# Edits to a minibinder against bacterial quinol monooxygenase

The target was a quinol monooxygenase from bacteria.

Target sequence: MMRRVKPAMGALTLAAFMLAVGAGRQARALTVPDKPIVRIAEVEIDPAQIEEYKTYLREEIAASVAREPGVLSLSAVAIAGQPASIRLLEVYASDAAYQAHLRTPHFLKYKQGTADMVRSLRLIETEPVMLCAKGGGSYC

Starting binder sequence: MSREERKRESRDLMAELMELYLRFEDEKEEKGLEGDPDELLYEYVKRHIRDPEIQERAERLLRIAGFI

In silico complex, binder last:
Amino acid sequence: MMRRVKPAMGALTLAAFMLAVGAGRQARALTVPDKPIVRIAEVEIDPAQIEEYKTYLREEIAASVAREPGVLSLSAVAIAGQPASIRLLEVYASDAAYQAHLRTPHFLKYKQGTADMVRSLRLIETEPVMLCAKGGGSYC
Amino acid sequence: MSREERKRESRDLMAELMELYLRFEDEKEEKGLEGDPDELLYEYVKRHIRDPEIQERAERLLRIAGFI
């Protein structure tokens, strides 16, 4: 049986998770399914450049959601009273979807254009409790 | 260094890093490279950017962009 399943080919994920390809050893019929990637991003922005940064961010989010089936949701907020402190909730369909996202022209344009504006980034891996929006969603 | 010069230098270096990132991803897939993707990327970058001071700035930019 050919395994056409998307190997979870984040090199890190594959090295840690997918063990065996031994000829006499069949992967389970239920290979580990592609797991959604749900992340919180905490971004601190140069206060002098907040509005320019947000223009880049809005363009990147709009392009990502419109063009990439694997970008399920991107939501960005500034903490009230702390306009330079941006928080994102990011939902990708799989690790492969996330890796594809990193290679898109709109993502790269955003990273290039904001390179001097970002003071720090923290990515927080999460396990969703529930991701609901009006109109439904895969994880509601 | 002025604010405008710093902006230009960071954007120029990031553009180079993004080009290297795309080439690295193509090479990784083509050759089936395994290992920690963050370490592999940074080692790839160091092979192409030899100046130690620029390497340090590249590491910082990659980290705050979320690539490593």

All structures and binding outcomes described here were computed, not measured.

## Helix 1 and the adjoining face of helix 3

Trial 1 made the edit Ser10→Ala in the starting design, which served as the first template (the best design so far). Ser10, in binder helix 1, packed against target Ala115 and Asp116. Predicted affinity showed no real departure from the template, which was kept. Ala10 still touched Asp116, though no longer Ala115, suggesting that the serine hydroxyl contributed little.

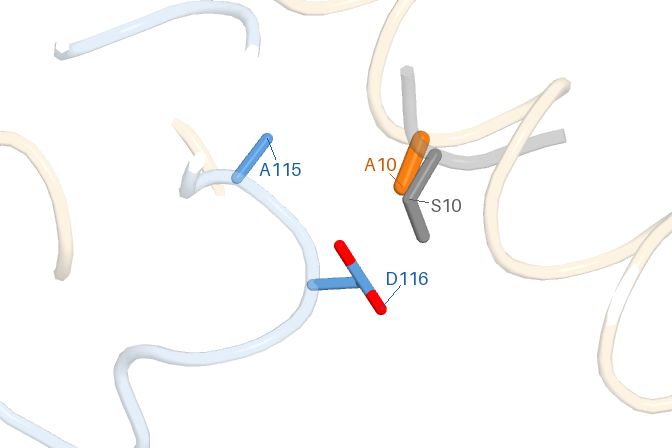
Ser10→Ala beside target Ala115 and Asp116, with the old side chain in gray, the new one in orange and target residues in blue. Only one of the repeated predictions is pictured each time, with dashes for its possible hydrogen bonds; only those that persist from model to model count as bonds in the text.

Trial 2 combined Ala15→Gln in helix 1 with Arg60→Ser and Leu61→His in helix 3. Ala15 packed against target Gln112, while Arg60 and Leu61 only grazed target Arg119 and Ala115, respectively. Computed against the template, the outcome was strongly negative for binding, and the edits were dropped. The variant could not be placed reliably on the target. Glutamine may have crowded a site suited to alanine, but the effects of the three edits could not be separated.

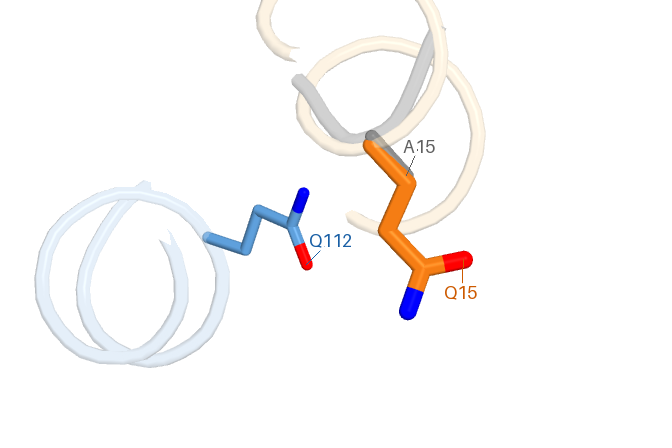
Ala15→Gln near target Gln112, overlaid on the template's pose.

Trial 3 introduced Met18→Ser, replacing a helix 1 side chain that lay against target Leu108. Swapped into the template, serine was predicted to impair binding severely, and methionine was retained. No dependable pose emerged. A short, polar serine probably could neither reach the leucine nor replace the nonpolar surface that methionine had offered it.

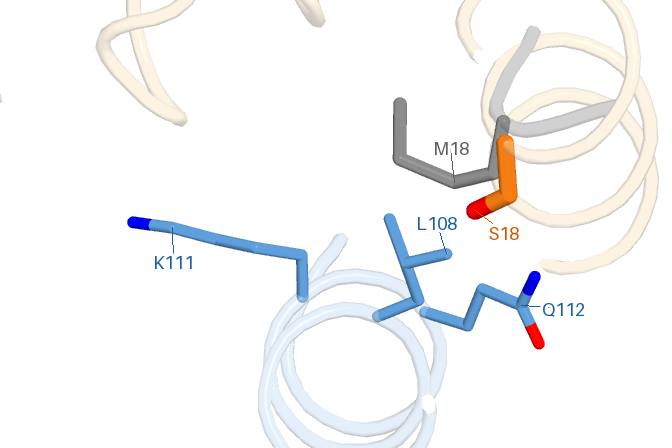
Met18→Ser overlaid on the template's pose, with target Leu108, Lys111 and Gln112.

Trial 4 tested Met14→Gly, one helical turn earlier, where methionine rested on target Gln112 and Ala115. Predicted affinity declined steeply from that of the template, so Met14 stayed. The placement of the variant was uncertain. Glycine removes the whole side chain and also favors helix formation poorly, so both the packing and the helix supporting it may have suffered.

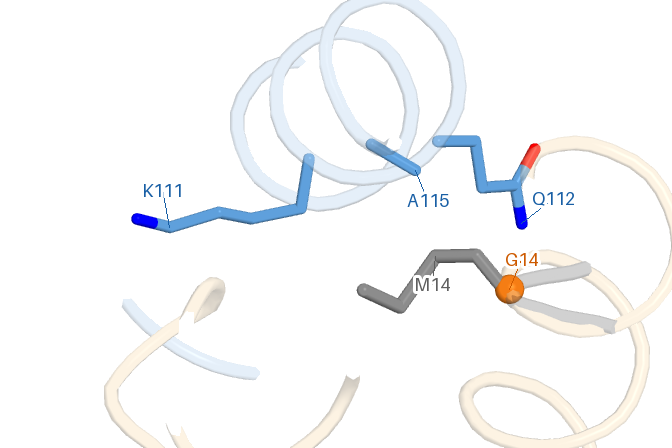
Met14→Gly overlaid on the template's pose, with target Lys111, Gln112 and Ala115.

Trial 5 made three edits along helix 1: Arg3→Lys, Leu22→Met and Glu29→Pro. Arg3 formed a salt bridge with target Asp46, Leu22 packed against target Arg103 and Leu108, and Glu29 lightly touched Arg103. The computed outcome was heavily negative for binding, and the template stood. No credible complex was obtained. The first two edits preserved charge and nonpolar character, respectively. Proline, which lacks the backbone NH needed for helical hydrogen bonding, was therefore the likeliest cause, although it was not tested alone.

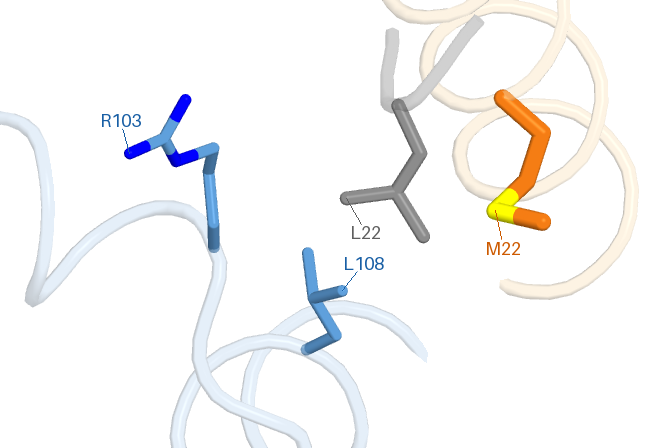
Leu22→Met near target Arg103 and Leu108, overlaid on the template's pose.

Trial 6 paired Met18→Phe and Glu29→Gln in helix 1 with Ile64→Gln in helix 3. Met18 contacted target Leu108, Glu29 brushed target Arg103, and Ile64 packed against Val118 of the target. In the template background, these edits were predicted to weaken binding greatly, and none was kept. The model gave no trustworthy pose. A rigid ring may have fitted poorly in place of flexible methionine, and a polar amide may have been a poor partner for the valine. Either could have accounted for the result.

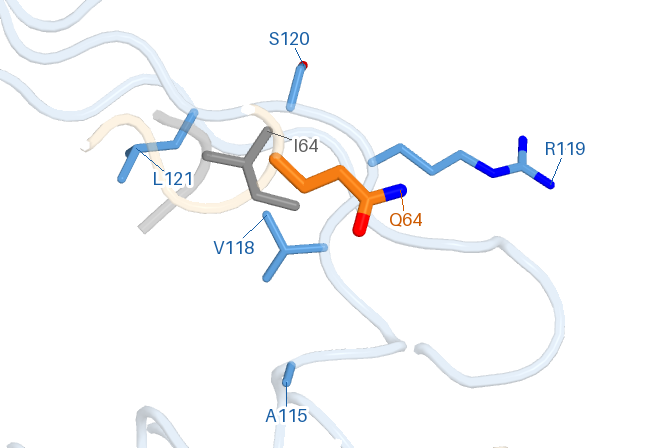
Ile64→Gln with target Ala115, Val118, Arg119, Ser120 and Leu121.

Trial 7 comprised Arg11→Glu in helix 1 and Ile64→Gln and Ala65→Leu in helix 3. Arg11 formed salt bridges with target Glu52 and Asp116, and Ile64 lay against target Val118. Ala65 packed on target Lys111 and hydrogen-bonded to it through the binder backbone. Predicted affinity fell far below that of the template, which was unchanged. The binding mode was unresolved. Placing glutamate beside two acidic target residues would be expected to turn attraction into repulsion, but the helix 3 edits, including the recurring Gln64, may also have contributed.

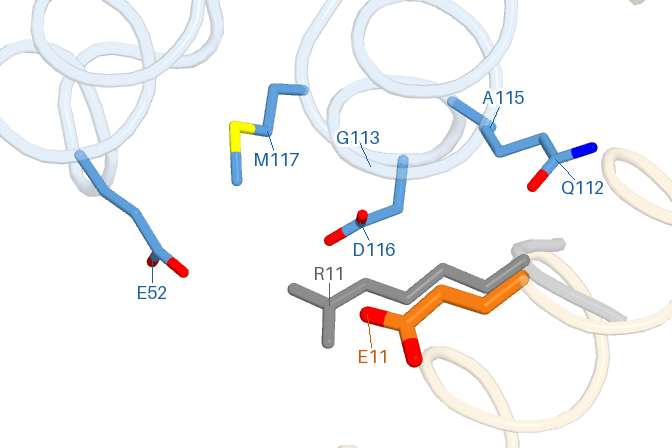
Arg11→Glu overlaid on the template's pose, with target residues including Glu52, Gly113 and Asp116.

## Helix 2 and position 65 of helix 3

Trial 8 introduced Pro37→Phe in binder helix 2, where proline made no persistent contact with the target. The computed outcome was sharply negative for binding, and proline was retained. The variant had no well-defined pose, and the contacts did not explain the loss. One possibility was that proline helped to start helix 2 and so supported the binder's fold.

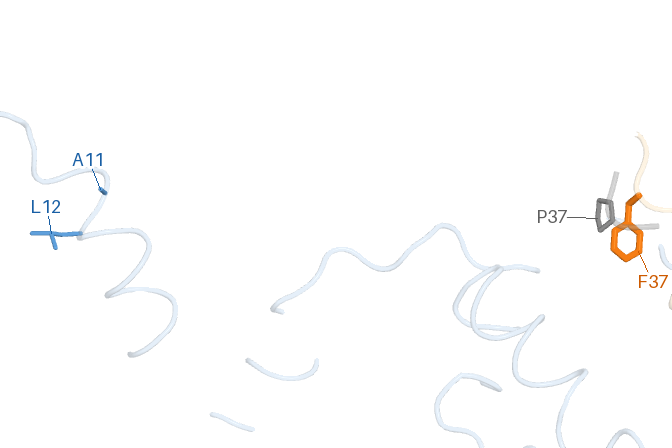
Pro37→Phe with target Ala11 and Leu12.

Trial 9 tested Ala65→Tyr at the helix 3 position that packed against target Lys111 and made a backbone hydrogen bond to it. Swapped into the template, tyrosine was predicted to impair binding, and it was not adopted. The pose was again uncertain. The broad, rigid ring may have been difficult to accommodate beside the lysine.

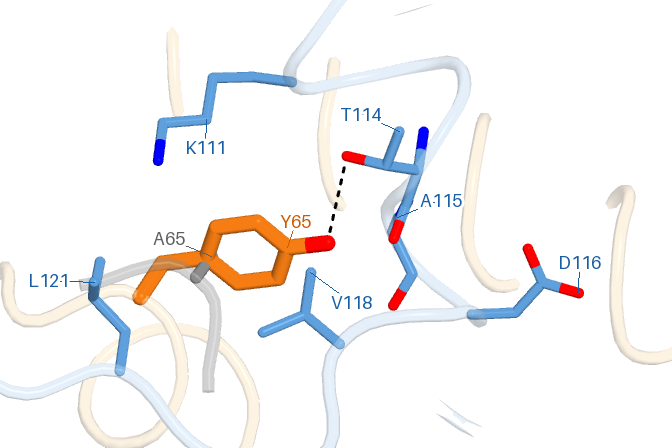
Ala65→Tyr among target residues including Lys111, Ala115, Val118 and Leu121.

Trial 10 tested Ala65→Gln, replacing the same alanine next to target Lys111. Predicted affinity showed a large improvement, and this variant became the template. Gln65 hydrogen-bonded to Lys111 and packed against target Val118. Slimmer and more flexible than tyrosine, glutamine could plausibly offer its amide to the lysine while laying its methylene groups against the valine.

The pose also shifted. Binder Arg11 and Met14 gained packing against target Gly113 and Lys111, respectively, and binder Leu22 gained a backbone hydrogen bond to target Arg103. Binder Tyr21, Leu22 and Phe67 lost their respective packing on target Leu102, Leu108 and Phe107. The predicted gain may thus have reflected a reseating of the whole binder as well as the local contacts.

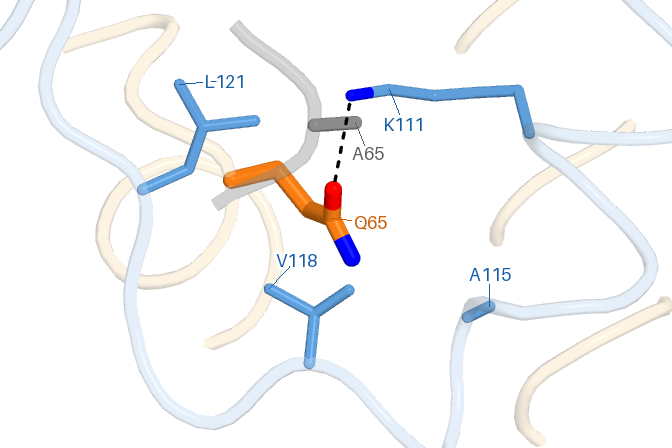
Ala65→Gln with target Lys111, Ala115, Val118 and Leu121.

## Position 11 and the binder's C-terminal end

Trial 11 combined Arg11→Ser and Glu25→Phe in helix 1 with Phe67→Asp in the C-terminal loop. In the new template, Arg11 packed against target Gly113, Glu25 grazed target Gln99 and Arg103, and Phe67 rested on target Lys111. The computed outcome was strongly negative for binding, and the edits were discarded. No reliable pose was found. Aspartate might have paired with the lysine's charge, but could not replace a ring lying along its hydrocarbon chain. Serine may also have been too short at position 11, and no single edit could be blamed.

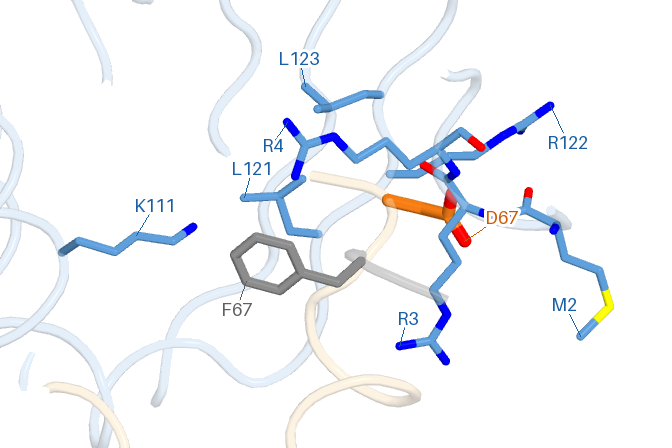
Phe67→Asp overlaid on the template's pose, with target residues including Lys111, Leu121, Arg122 and Leu123.

Trial 12 brought together Ser10→Ala, Arg11→Gln and Ile64→Val. Ser10 touched target Asp116, and Arg11 touched target Gly113. In helix 3, Ile64 packed against target Val118 and Arg119 and shared a backbone-to-backbone hydrogen bond with target Leu121. Swapped in together, the edits were predicted to boost binding, and all three were carried into the next template.

With a shift in pose, Ala10 contacted both Ala115 and Asp116 of the target. Gln11 packed against target Gln112 and hydrogen-bonded to the backbone of Gly113, while Val64 preserved the contacts of isoleucine. Binder Lys7 gained a salt bridge with target Glu52. The new polar interactions offered a plausible explanation, but the gain belonged to the set. Only Ser10→Ala had been tried alone, with little effect in an earlier template.

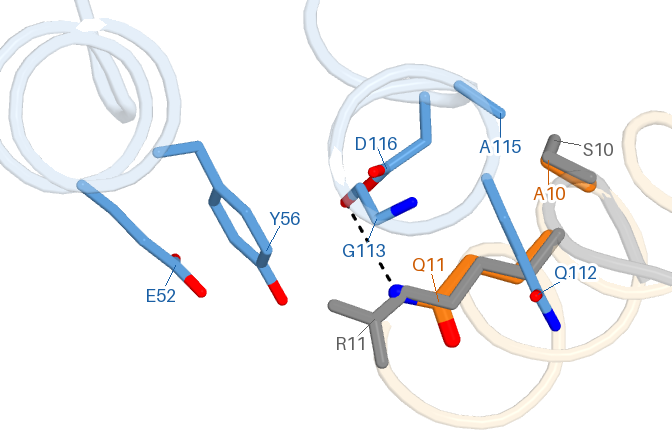
Arg11→Gln and Ser10→Ala with target residues including Glu52, Gln112, Gly113, Ala115 and Asp116.

## Helix 1 along the target's helical face

Trial 13 made the edits Ala15→Gly, Leu22→Phe and Tyr42→Met. Ala15 packed against target Gln112 and Leu22 against target Leu102 and Arg103, whereas Tyr42, in helix 2, had no lasting target contact. Predicted affinity declined, and the template was kept. Gly15 scarcely reached Gln112, Phe22 added target Leu108 to its contacts, and Met42 likewise made no stable contact. In the shifted pose, binder Gln11 gained a backbone hydrogen bond to Gln112, but binder Lys7 lost its hydrogen bond to target Gln49 and its salt bridge with Asp116. Those losses, perhaps with a less stable helix at Gly15, may have outweighed the added contacts.

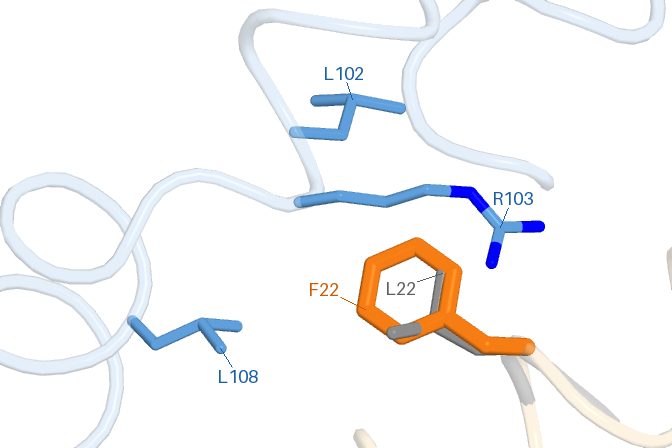
Leu22→Phe with target Leu102, Arg103 and Leu108, the earlier binder overlaid on the new pose.

Trial 14 introduced Glu25→Lys at a helix 1 position that only brushed target Gln99 and Arg103. Computed against the template, the outcome was essentially flat for binding, so glutamate stayed. Lys25 formed a hydrogen bond to Gln99. Such a bond at the edge of an interface competes with water and may have added little. The tolerance of a charge reversal also suggested that this position was peripheral.

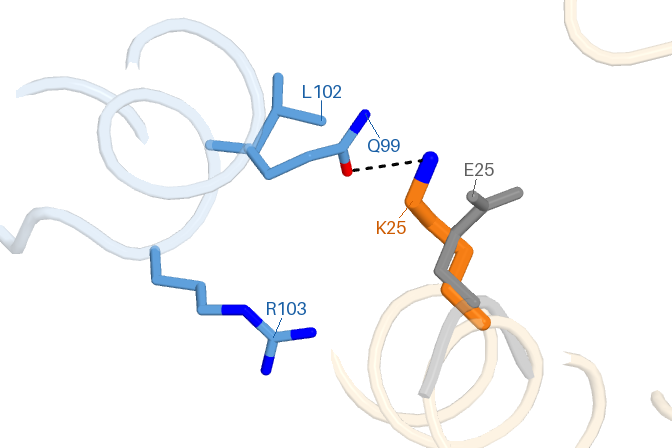
Glu25→Lys with target Gln99, Leu102 and Arg103.

Trial 15 combined Ala15→Met, Glu25→Met and Leu61→Lys. Ala15 lay against target Gln112, Glu25 made glancing contact with target Gln99 and Arg103, and Leu61 in helix 3 grazed target Ala115. Placed in the template, the set was predicted to weaken binding, and it was set aside. Met15 packed against both Leu108 and Gln112 of the target, Met25 only skimmed Gln99, and Lys61 hydrogen-bonded to the backbone of Ala115. However, the pose moved, and binder Lys7 lost its salt bridge with target Glu52. Binder Gln11 lost its hydrogen bond to target Gly113, and binder Met14 its packing on Gln112. The larger residue at position 15 may have displaced the helix, although that edit was not isolated.

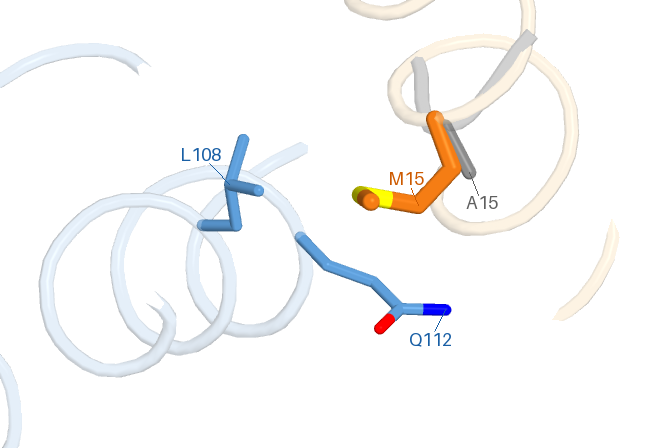
Ala15→Met with target Leu108 and Gln112, the earlier binder overlaid on the new pose.

Trial 16 paired two reversions, Ala10→Ser and Gln11→Arg, with Leu22→Pro. Ala10 packed against target Ala115 and Asp116, and Leu22 against target Leu102 and Arg103. Gln11 contacted target Gln112 and hydrogen-bonded to the Gly113 backbone. Predicted affinity dropped markedly, and the template was retained. Ser10 kept both contacts, but Arg11 kept only Gln112 and Pro22 only Arg103. The pose shifted, bringing binder Met18 against target Phe107 while binder Lys7 lost its bonds to target Gln49, Glu52 and Asp116. Proline probably distorted helix 1, and the reversions may have added to the loss.

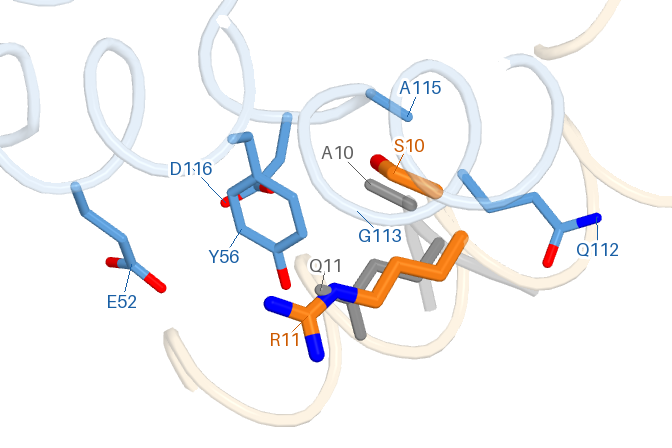
Gln11→Arg and Ala10→Ser with target residues including Glu52, Gln112, Gly113, Ala115 and Asp116.

Trial 17 made three helix 1 edits: Lys7→Asn, Ala15→Asn and Met18→Glu. Lys7 hydrogen-bonded to target Gln49 and formed salt bridges with target Glu52 and Asp116. Ala15 packed against target Gln112, and Met18 against target Leu108 and Lys111. The computed outcome was strongly negative for binding, and none of the edits was kept. The variant could not be positioned with confidence. Each edit was a plausible cause: Asn7 lacked the charge and reach of lysine, Asn15 added polar bulk, and Glu18 put a charge where a nonpolar side chain had met leucine.

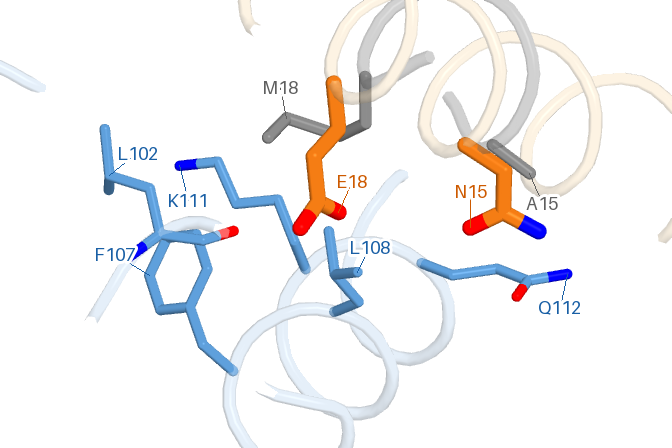
Met18→Glu and Ala15→Asn overlaid on the template's pose, with target residues including Leu108, Lys111 and Gln112.

Trial 18 tested Lys7→Arg, Tyr21→Met and Phe67→Met. Lys7 engaged target Gln49, Glu52 and Asp116, Tyr21 in helix 1 lightly touched target Leu102, and Phe67 in the terminal loop packed against target Lys111. Swapped into the template, these edits were predicted to impair binding and were not adopted. Arg7 preserved both salt bridges but not the hydrogen bond to Gln49. In the altered pose, Met21 and Met67 both packed against the target's Met1 instead of the former partners. Losing the Gln49 bond or the aromatic contact with Lys111 may have mattered, but the contributions could not be separated.

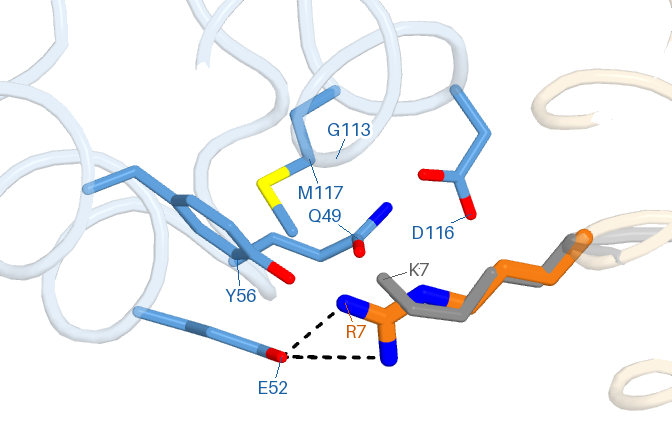
Lys7→Arg with target residues including Gln49, Glu52 and Asp116, the earlier binder overlaid on the new pose.

## The interface as a whole

The best design overall was that of trial 12, which carried Ser10→Ala, Arg11→Gln, Ile64→Val and Ala65→Gln. It was predicted to bind far better than the starting design, and its interface was modelled with confidence.

Final binder sequence: MSREERKREAQDLMAELMELYLRFEDEKEEKGLEGDPDELLYEYVKRHIRDPEIQERAERLLRVQGFI

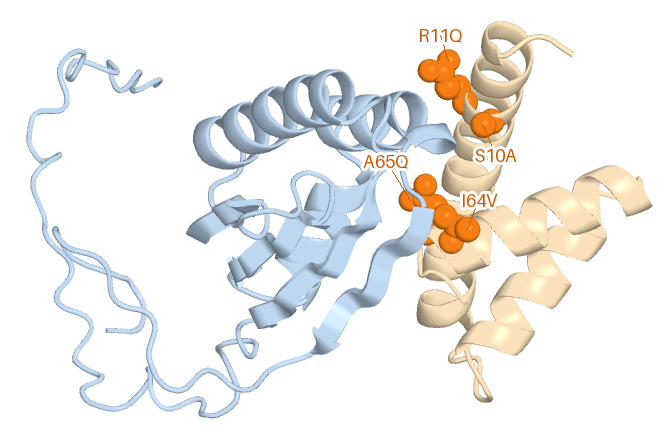
The final complex, with the target in pale blue, the binder in pale orange and side chains that differ from the start as orange spheres.

The predictions favored a binder that laid an intact helix 1 along the target surface from Leu102 to Asp116. Nonpolar side chains carried the middle of this contact: Met14 against target Lys111, Gln112 and Ala115, Met18 against Leu108 and Lys111, and Leu22 against Leu102 and Arg103. Small residues suited positions 10 and 15, although the preference for Ala15 rested on combined edits. Polar contacts flanked this core. Lys7 supplied a long, positive side chain to target Gln49, Glu52 and Asp116, Gln11 bonded to the target's Gly113 backbone, and Asp26 paired with target Arg103.

At helix 3, the clearest single predicted gain came from a flexible, polar glutamine at position 65, reaching target Lys111 and Val118. Beside it, the predictions favored a branched nonpolar residue at position 64, packed against Val118 with its backbone bonded to target Leu121, and an aromatic Phe67 against Lys111.

The predictions argued against Gly14, Ser18, Tyr65 and Phe37 in the binder, each tested alone. Less directly, they disfavored proline within helix 1, an acidic residue facing target Glu52 and Asp116, and glutamine at position 64. New contacts did not ensure better predicted binding, particularly when the binder shifted and Lys7 lost its partners.